Researcher: What surface does this nanobody cover on its target, a HesB-like protein from Bacilli?

Modeller: A helix with aromatic and acidic side chains, and the largely hydrophobic strands beside it. Every structure and outcome here comes from prediction rather than measurement, so real binding may differ.

Researcher: These are the sequences, each numbered sequentially, with no antibody numbering scheme.

Target: MKFSVTSEAAQWFIKELDLKPGGAVKIFTKIYGGIPTVYPSFFLGIAPGNKDDESTAKTVVDDITFYIESGNEWIVDNHDLTVEYNGQDVDYRFSD

Starting nanobody: QVQLVESGGGLVQAGGSLRLSCAASRRAFRLRLSAWFRQAPGKEREFVAKITARLGVTTYGDSVKGRFTISRDNAEYLVYLQMDSLKPEDTAVYYCAATEYYFFGNPPEGYKYWGQGTQVTVSS

Here is the predicted structure of the unmutated complex.
Amino acid sequence: MKFSVTSEAAQWFIKELDLKPGGAVKIFTKIYGGIPTVYPSFFLGIAPGNKDDESTAKTVVDDITFYIESGNEWIVDNHDLTVEYNGQDVDYRFSD
Amino acid sequence: QVQLVESGGGLVQAGGSLRLSCAASRRAFRLRLSAWFRQAPGKEREFVAKITARLGVTTYGDSVKGRFTISRDNAEYLVYLQMDSLKPEDTAVYYCAATEYYFFGNPPEGYKYWGQGTQVTVSS
Repeated sequence: MKFSVTSEAAQWFIKELDLKPGGAVKIFTKIYGGIPTVYPSFFLGIAPGNKDDESTAKTVVDDITFYIESGNEWIVDNHDLTVEYNGQDVDYRFSD
Repeated sequence: QVQLVESGGGLVQAGGSLRLSCAASRRAFRLRLSAWFRQAPGKEREFVAKITARLGVTTYGDSVKGRFTISRDNAEYLVYLQMDSLKPEDTAVYYCAATEYYFFGNPPEGYKYWGQGTQVTVSS
């Protein structure tokens, strides 16, 4: 399972969250709606994080640690997750 | 805890302009994202625009790019939607929305606080 963040997305987060070198960004799930038969309905939230937080899904880009919050790493159990910038907003995609 | 109240809706002719306002109650300083959504009769709620609290980064729905401008006044806890070159298909109830965290994409489910809506009607 692979978790990636593009440099363009990292620069967006650095600016909007006012991150310093060695800073961190936490990604977490927000679940909504009923229990789906195949996959839960969710979206991904973003907050400043702590680089020392435990996570099985971490990557460092432009001296910022990006990680999936502990307990939410299941989102990359069967899929790769890429965080990217589409020219107007940050976004993510799952891939097999 | 946070209350949002929209104003500025009304009837306007095609090609005209309107400015919507969204006033937030106290504690609005905790809001990280503010947005406008709209819903026409028989249609799903559609994302219109959002703005971030720190740098004011804006994102627009494809149908309104170049015609609508979202802005904010942090000192007054106000969010605006300037709507120019209005078309009959812009007719809808417009909702202000906000939340205390950032998230990817534009799902309405990401927004914790909602106003009651203001009607915009664009006549042909």

Each variant is compared with the template, the best design so far, and every replacement is in the binder.

Take asparagine in place of Ala53, phenylalanine in place of Tyr102, tryptophan in place of Phe103 and methionine in place of Gly110. In CDR2, Ala53 grazes target Glu16. In CDR3, Tyr102 contacts target Trp12, Ile46, Asp89 and Val90, while Phe103 and, faintly, Gly110 meet target Phe43. How would binding shift?

Modeller: It is predicted to weaken sharply, with no reliable pose. All four side chains but the one at 102 grow, so crowding is possible.

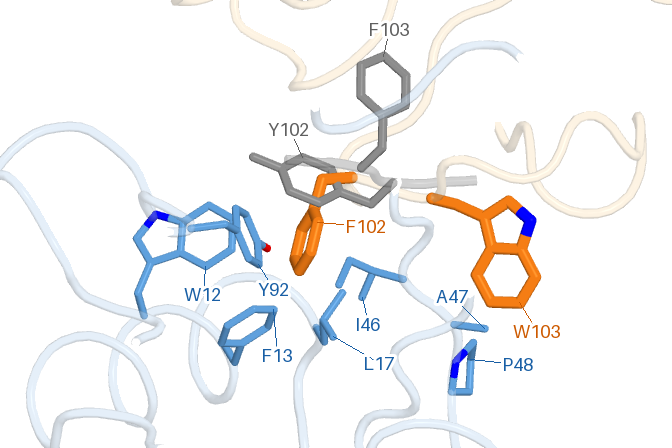
Phenylalanine 102 and tryptophan 103 near target Trp12 and Ile46, with old side chains gray, new ones orange and target residues blue. Each close-up shows one of several predicted models, with close polar atoms joined by dashes; the text counts only contacts that most of the models share.

Researcher: CDR2's Thr52 rests against target Trp12 and hydrogen-bonds to Glu16. What happens with lysine in place of Thr52?

Modeller: Predicted binding gets much weaker, and the placement becomes uncertain. Although lysine complements glutamate's charge, this spot probably needs threonine's short reach and hydroxyl.

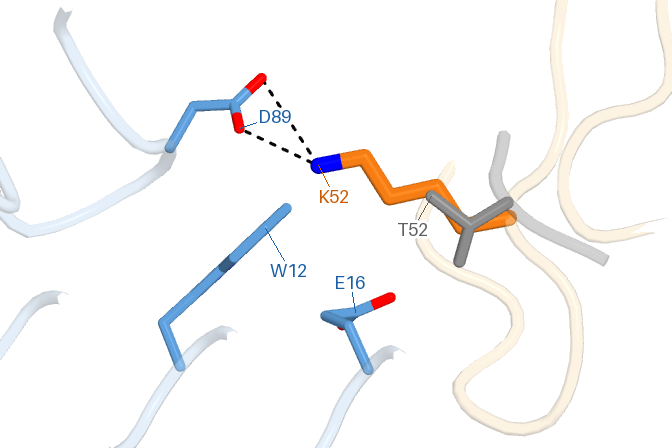
Lysine 52 with target Trp12, Glu16 and Asp89.

Researcher: With aspartate alone in place of Ala53, which grazes target Glu16, would binding suffer?

Modeller: No, it is predicted to improve, and this becomes the template. Position 53 gains a backbone hydrogen bond to Glu16, though Phe104 loses target Val83. The loop may sit better, since charge cannot explain an acid helping beside another acid.

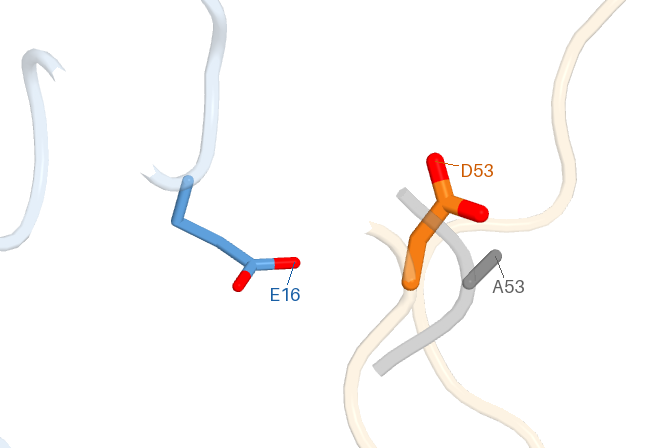
Aspartate 53 with target Glu16.

Researcher: Consider tryptophan in place of Arg54, glutamine in place of Leu55, leucine in place of Phe103 and histidine in place of Gly110. Arg54 forms a salt bridge with target Asp18, Leu55 covers target Trp12, Lys15 and Glu16, and the others adjoin target Phe43. How does this variant compare?

Modeller: It is expected to bind far more weakly, with no dependable pose. Losing the salt bridge and leucine's hydrophobic cover could both contribute.

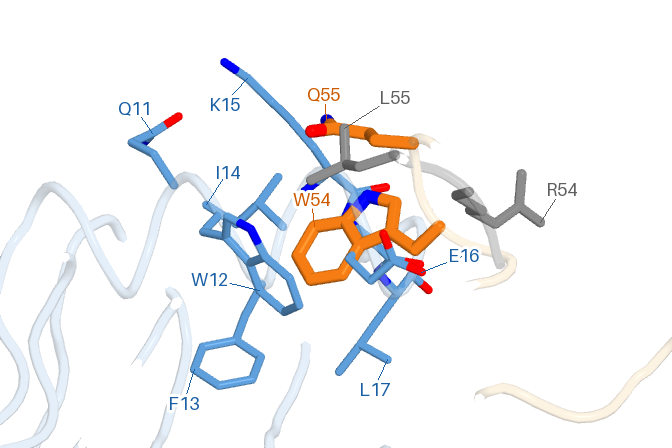
Tryptophan 54 and glutamine 55, overlaid on the template's pose, near target Trp12, Lys15 and Glu16.

Researcher: Tyr102 now lies against target Ile46, their backbones hydrogen-bonded, and Phe103 against target Phe43. How would binding shift with leucine in place of Tyr102 and valine in place of Phe103?

Modeller: It is predicted to strengthen, and both carry forward. Leu102 keeps the Ile46 contacts and adds target Trp12, Phe13, Glu16 and Leu17, while Val103 still meets Phe43. Binder Lys50 also regains a salt bridge to target Asp89. Leucine plausibly fits better between helix and strand, though its effect isn't isolated.

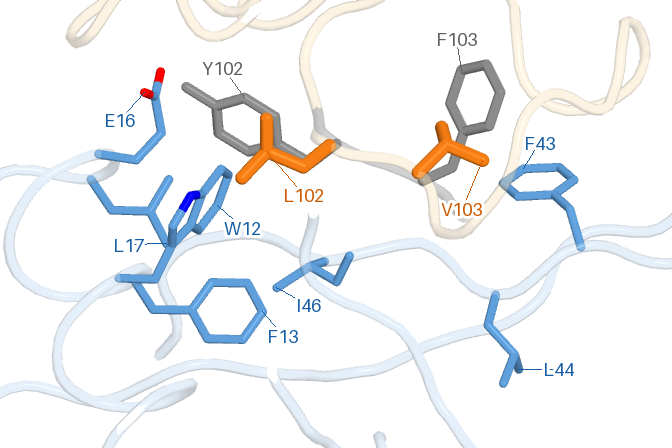
Leucine 102 and valine 103 with target Trp12, Leu17, Phe43 and Ile46.

Researcher: Next come lysine in place of Gly56, phenylalanine in place of Val103, tryptophan in place of Phe104 and alanine in place of Pro108. Gly56 skims target Glu16, Val103 meets target Phe43, and Pro108 has no steady partner. Phe104 sits among target Phe13, Leu44, Ile46, Val83, Val90, Asp91 and Tyr92. What happens?

Modeller: Predicted binding improves, and all four enter the template. Trp104 keeps those neighbours and the backbone pairing with Leu44, and adds a hydrogen bond to Val90's backbone, which phenylalanine's ring cannot donate. The other three positions contact much what they did, and the Lys50 salt bridge goes. Tryptophan is a plausible cause, but the credit can't be separated.

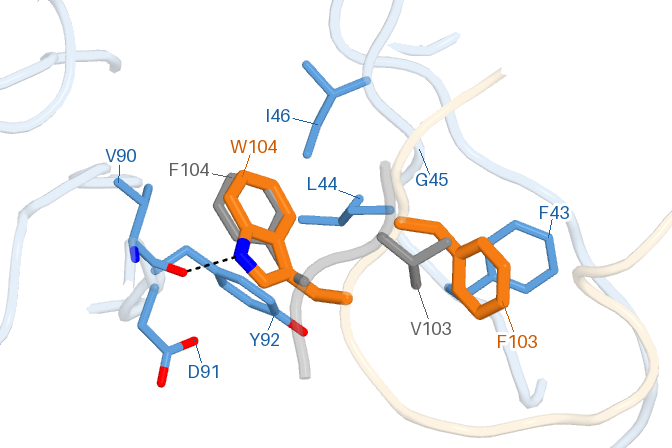
Tryptophan 104 and phenylalanine 103 with target Phe43, Leu44, Val90 and Tyr92.

Researcher: Suppose valine in place of Arg32, tyrosine in place of Thr52, isoleucine in place of Leu102 and isoleucine in place of Trp104. CDR1's Arg32 touches target Pro48, Thr52 bonds to target Glu16, Leu102 meets target Trp12, Leu17 and Ile46, and Trp104 fills the pocket by target Tyr92. Would binding suffer?

Modeller: Yes, severely in the prediction, and no convincing pose emerges. Isoleucine probably underfills the pocket, and tyrosine may be too large at 52.

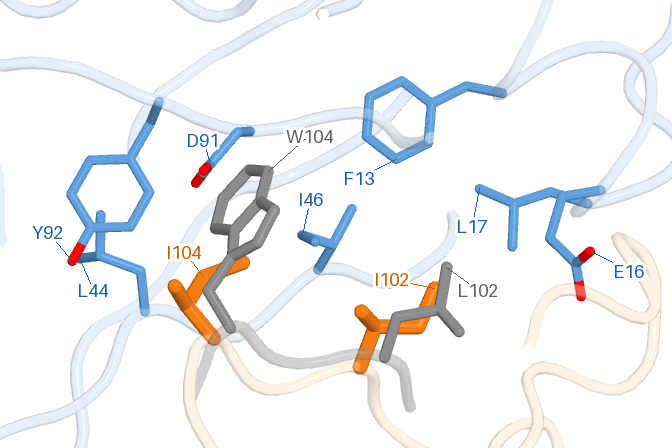
Isoleucines 102 and 104, overlaid on the template's pose, with target Phe13, Ile46 and Tyr92.

Researcher: Thr59 has no lasting contact, and Phe103 leans on target Phe43. Describe the variant with aspartate in place of Thr59 and serine in place of Phe103.

Modeller: Its modelled binding is far weaker, its placement unresolved. Serine offers Phe43 little hydrophobic surface, and the added acid may also hurt on this acidic target.

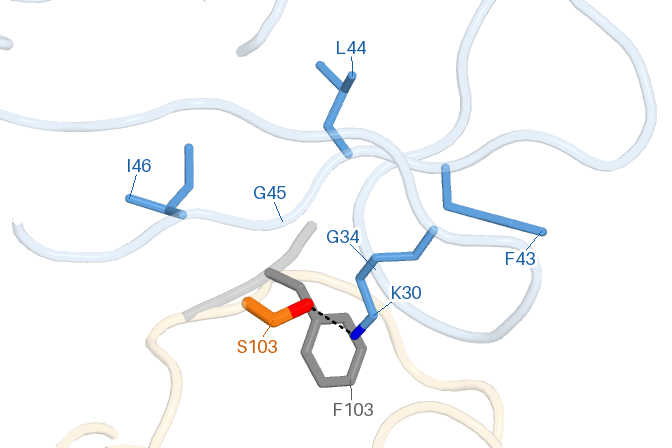
Serine 103 with target Phe43, Leu44 and Gly45.

Researcher: Asp53 and Arg54 hold target Glu16, Arg54 also Asp18, Val57 touches target Trp12 and Asp89, and Tyr101 touches target Phe28. How would binding shift with asparagine in place of each of Asp53, Arg54 and Tyr101, and serine in place of Val57?

Modeller: It is expected to fall steeply, leaving no trustworthy pose. Small polar groups presumably replace neither the salt bridge nor the hydrophobic packing.

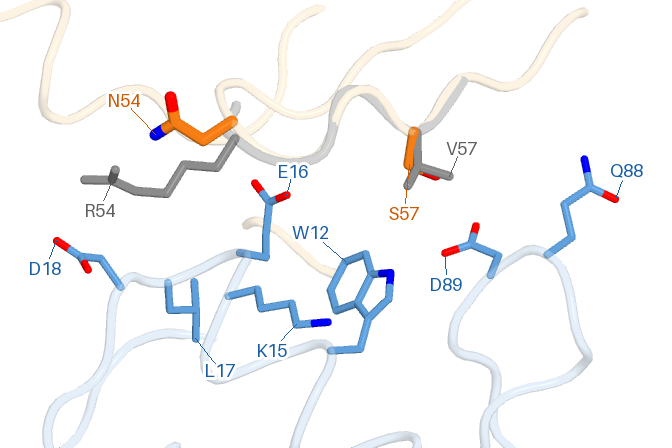
Asparagine 54 and serine 57, overlaid on the template's pose, with target Trp12, Asp18 and Asp89.

Researcher: What happens with phenylalanine in place of Arg32, isoleucine in place of Arg54, aspartate in place of Leu102 and tyrosine in place of Phe103? Their target partners include Pro48, Asp18, Leu17 and Phe43, respectively.

Modeller: Predicted binding gets much weaker, with no settled pose. Burying a charge at 102 is one likely cost, and removing the salt bridge another.

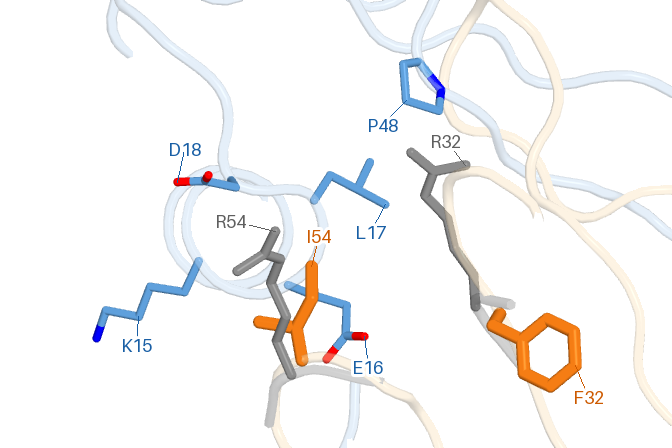
Isoleucine 54 and phenylalanine 32, overlaid on the template's pose, with target Asp18 and Pro48.

Researcher: Asp53 bonds to target Glu16 through its backbone, with their like charges close together. With lysine in place of Asp53, would binding suffer?

Modeller: No, it is predicted to hold steady, and the template stays. The backbone bond persists and the like-charge pairing goes, so charge here appears to matter little.

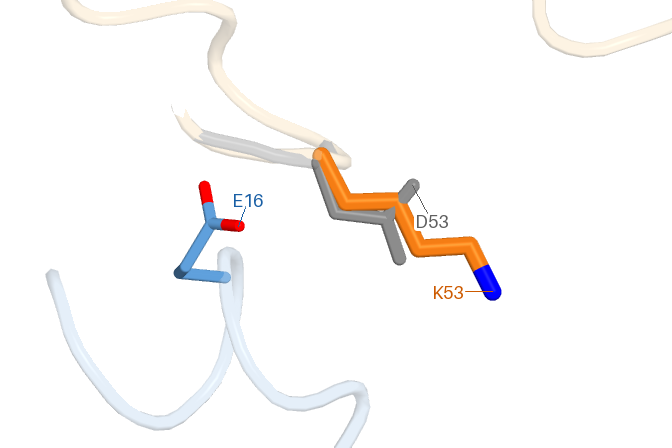
Lysine 53 with target Glu16.

Researcher: CDR3's Glu109 lies against target Tyr32. How does the variant with aspartate in place of Glu109 compare?

Modeller: It is expected to bind about as well, so Glu109 stays. The shorter side chain only brushes target Tyr32, Gly33 and Phe43, suggesting that this packing contributes little.

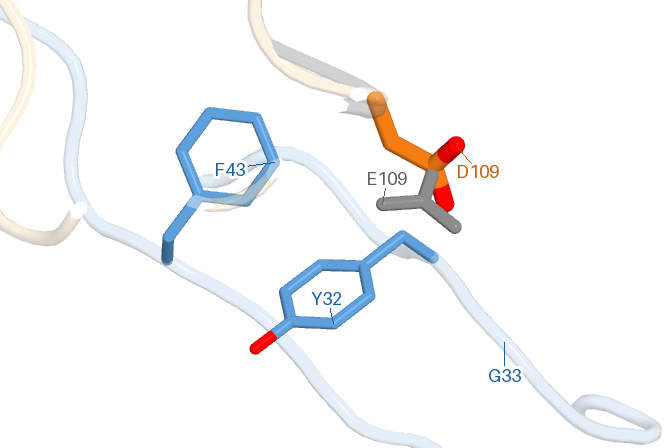
Aspartate 109 with target Tyr32, Gly33 and Phe43.

Researcher: Trp104 fills its pocket and bonds to the backbones of target Leu44 and Val90. How would binding shift with leucine in place of Trp104?

Modeller: It is predicted to weaken. Leucine retains only target Val90, Asp91 and Tyr92, and the hydrogen bonds vanish. Leu102 also stops packing against target Ile46, and Pro107 leaves target Tyr32 and Phe43. The large ring seems to anchor the whole loop.

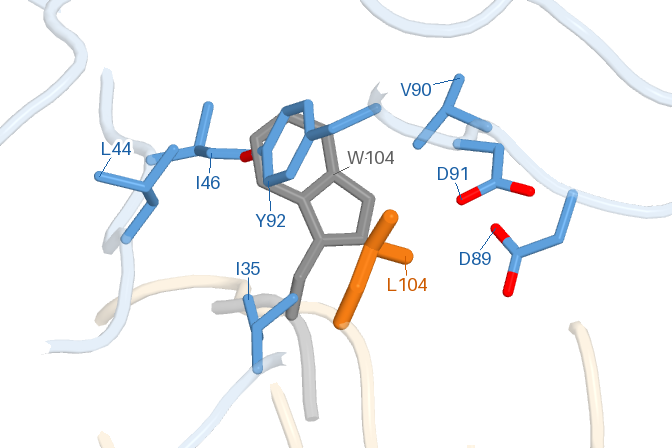
Leucine 104 with target Leu44, Val90, Asp91 and Tyr92.

Researcher: What happens with glutamate in place of Arg32, alanine in place of Arg54, phenylalanine in place of Leu55 and glutamate in place of Leu102? Arg32 touches target Pro48, and the rest line the target helix from Trp12 to the adjoining Asp18.

Modeller: Modelled binding drops greatly, and the pose is uncertain. Trading arginines away and adding acids probably suits the region around Glu16 and Asp18 poorly.

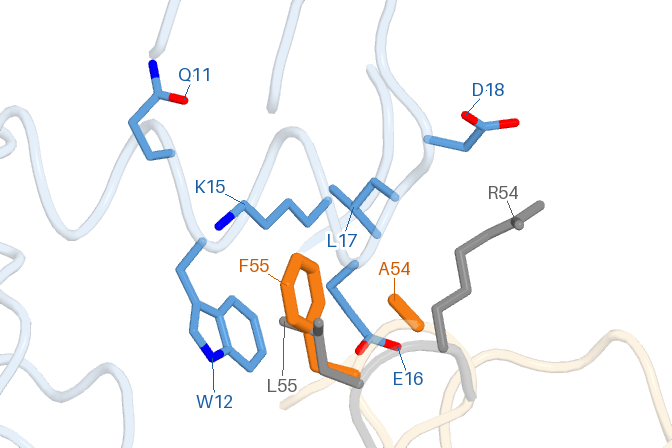
Phenylalanine 55 and alanine 54, overlaid on the template's pose, with target Trp12, Glu16 and Asp18.

Researcher: Take isoleucine in place of Arg32, arginine in place of Val57, methionine in place of Phe103 and isoleucine in place of Gly110. Arg32 meets target Pro48, Val57 target Trp12 and Asp89, and the others adjoin target Phe43. Would binding suffer?

Modeller: Yes, heavily in the prediction, with no clear placement. Bulk at 57 or 110 may obstruct the fit, but no contacts confirm that.

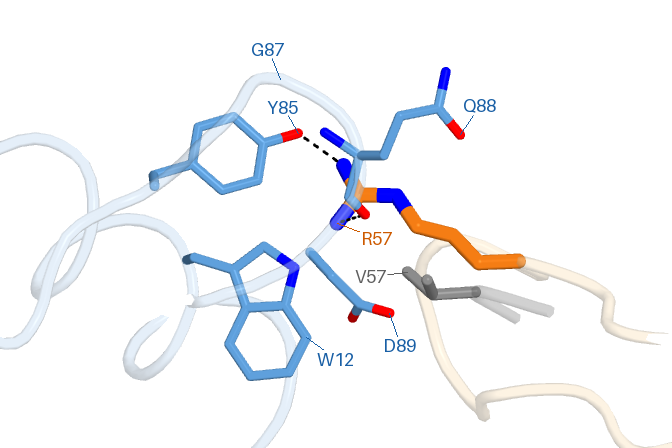
Arginine 57 with target Trp12, Gln88 and Asp89.

Researcher: Asp53 bonds to target Glu16, and Leu102 nestles against target Trp12, Leu17 and Ile46. Describe the variant with asparagine in place of Asp53 and phenylalanine in place of Leu102.

Modeller: It is predicted to bind far more weakly. Both keep their backbone bonds, but Phe102 touches only Ile46, losing the helix. Since 53 tolerates lysine, the ring at 102 is the likelier cause.

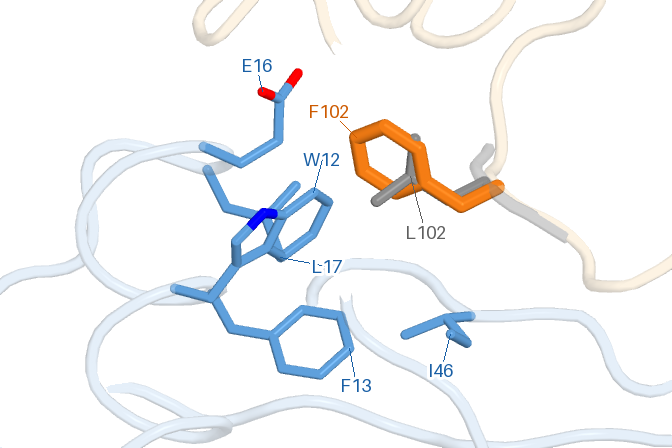
Phenylalanine 102 with target Trp12, Leu17 and Ile46.

Researcher: How would binding shift with isoleucine in place of Leu55, alanine in place of Val57, glutamate in place of Tyr101 and glycine in place of Pro107? The first two touch target Trp12, Tyr101 target Phe28, and Pro107 target Tyr32 and Phe43.

Modeller: It is expected to weaken greatly, without a reliable pose. Packing against several aromatics probably thins, and glycine may loosen CDR3.

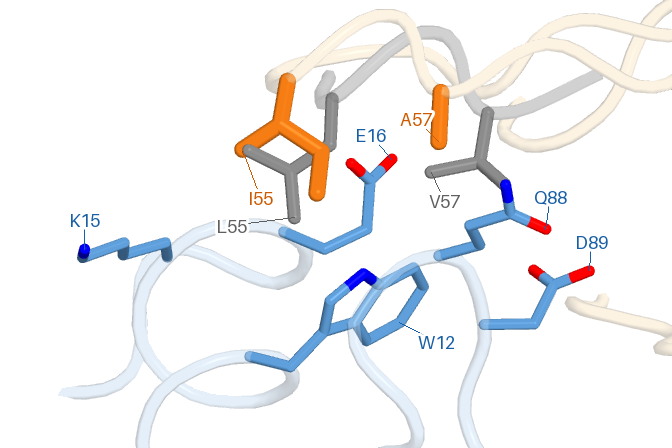
Isoleucine 55 and alanine 57 with target Trp12, Glu16 and Asp89.

Researcher: Leu102 spans target Trp12, Leu17 and Ile46, while Gly110 skims target Phe43. What happens with threonine in place of Leu102 and asparagine in place of Gly110?

Modeller: Predicted binding gets far weaker, with no firm placement. Threonine may be too short and polar, or position 110 may lack room for a side chain.

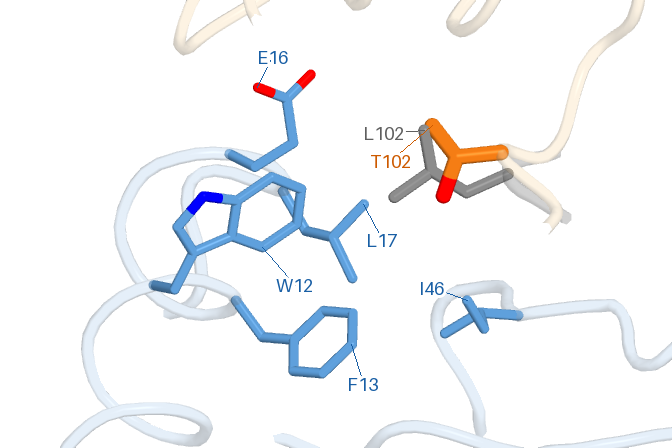
Threonine 102, overlaid on the template's pose, with target Trp12, Leu17 and Ile46.

Researcher: Consider arginine in place of Leu55, serine in place of Thr59, proline in place of Leu102 and isoleucine in place of Phe103. Leu55 covers the target helix, Thr59 has no steady partner, Leu102 pairs backbones with target Ile46, and Phe103 meets target Phe43. Would binding suffer?

Modeller: Yes, the predicted loss is large, and no dependable pose appears. Proline lacks a backbone NH, which could disrupt pairing with Ile46, though the other replacements may contribute.

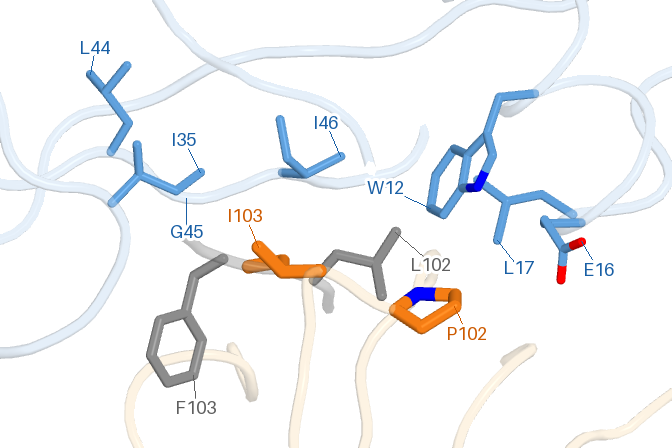
Proline 102 and isoleucine 103 with target Trp12, Leu44 and Ile46.

Researcher: Which design is best overall?

Modeller: The template carrying Asp53, Lys56, Leu102, Trp104 and Ala108, with Phe103 restored. Its interface is confidently modelled, and its predicted binding is far better than the start's.

Final nanobody: QVQLVESGGGLVQAGGSLRLSCAASRRAFRLRLSAWFRQAPGKEREFVAKITDRLKVTTYGDSVKGRFTISRDNAEYLVYLQMDSLKPEDTAVYYCAATEYLFWGNPAEGYKYWGQGTQVTVSS

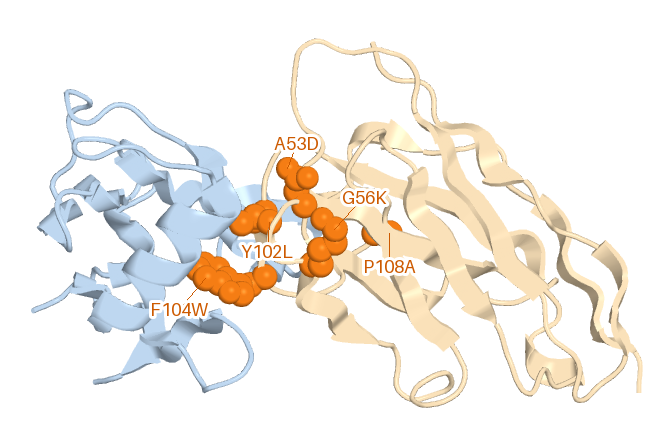
The whole final complex, target pale blue and binder pale orange, with side chains that differ from the start as orange spheres.

Researcher: What does this target want from a binder?

Modeller: The predictions favor a CDR3 that pairs its backbone with target Leu44 and Ile46. They favor a large aromatic at binder position 104, where tryptophan also bonds to target Val90, leucine at 102 between helix and strand, and a hydrophobic residue at 103 against target Phe43.

In CDR2 they favor Thr52 and the loop backbone bonding to target Glu16, Arg54 facing target Asp18, and Leu55 and Val57 covering target Trp12. Position 53 accepts either charge, and 109 either acid.

The clearest things to avoid are lysine at 52 and leucine at 104. Polar, charged or aromatic residues at 102, losing Arg54 and enlarging Gly110 also look unfavorable, though that evidence comes from combined replacements.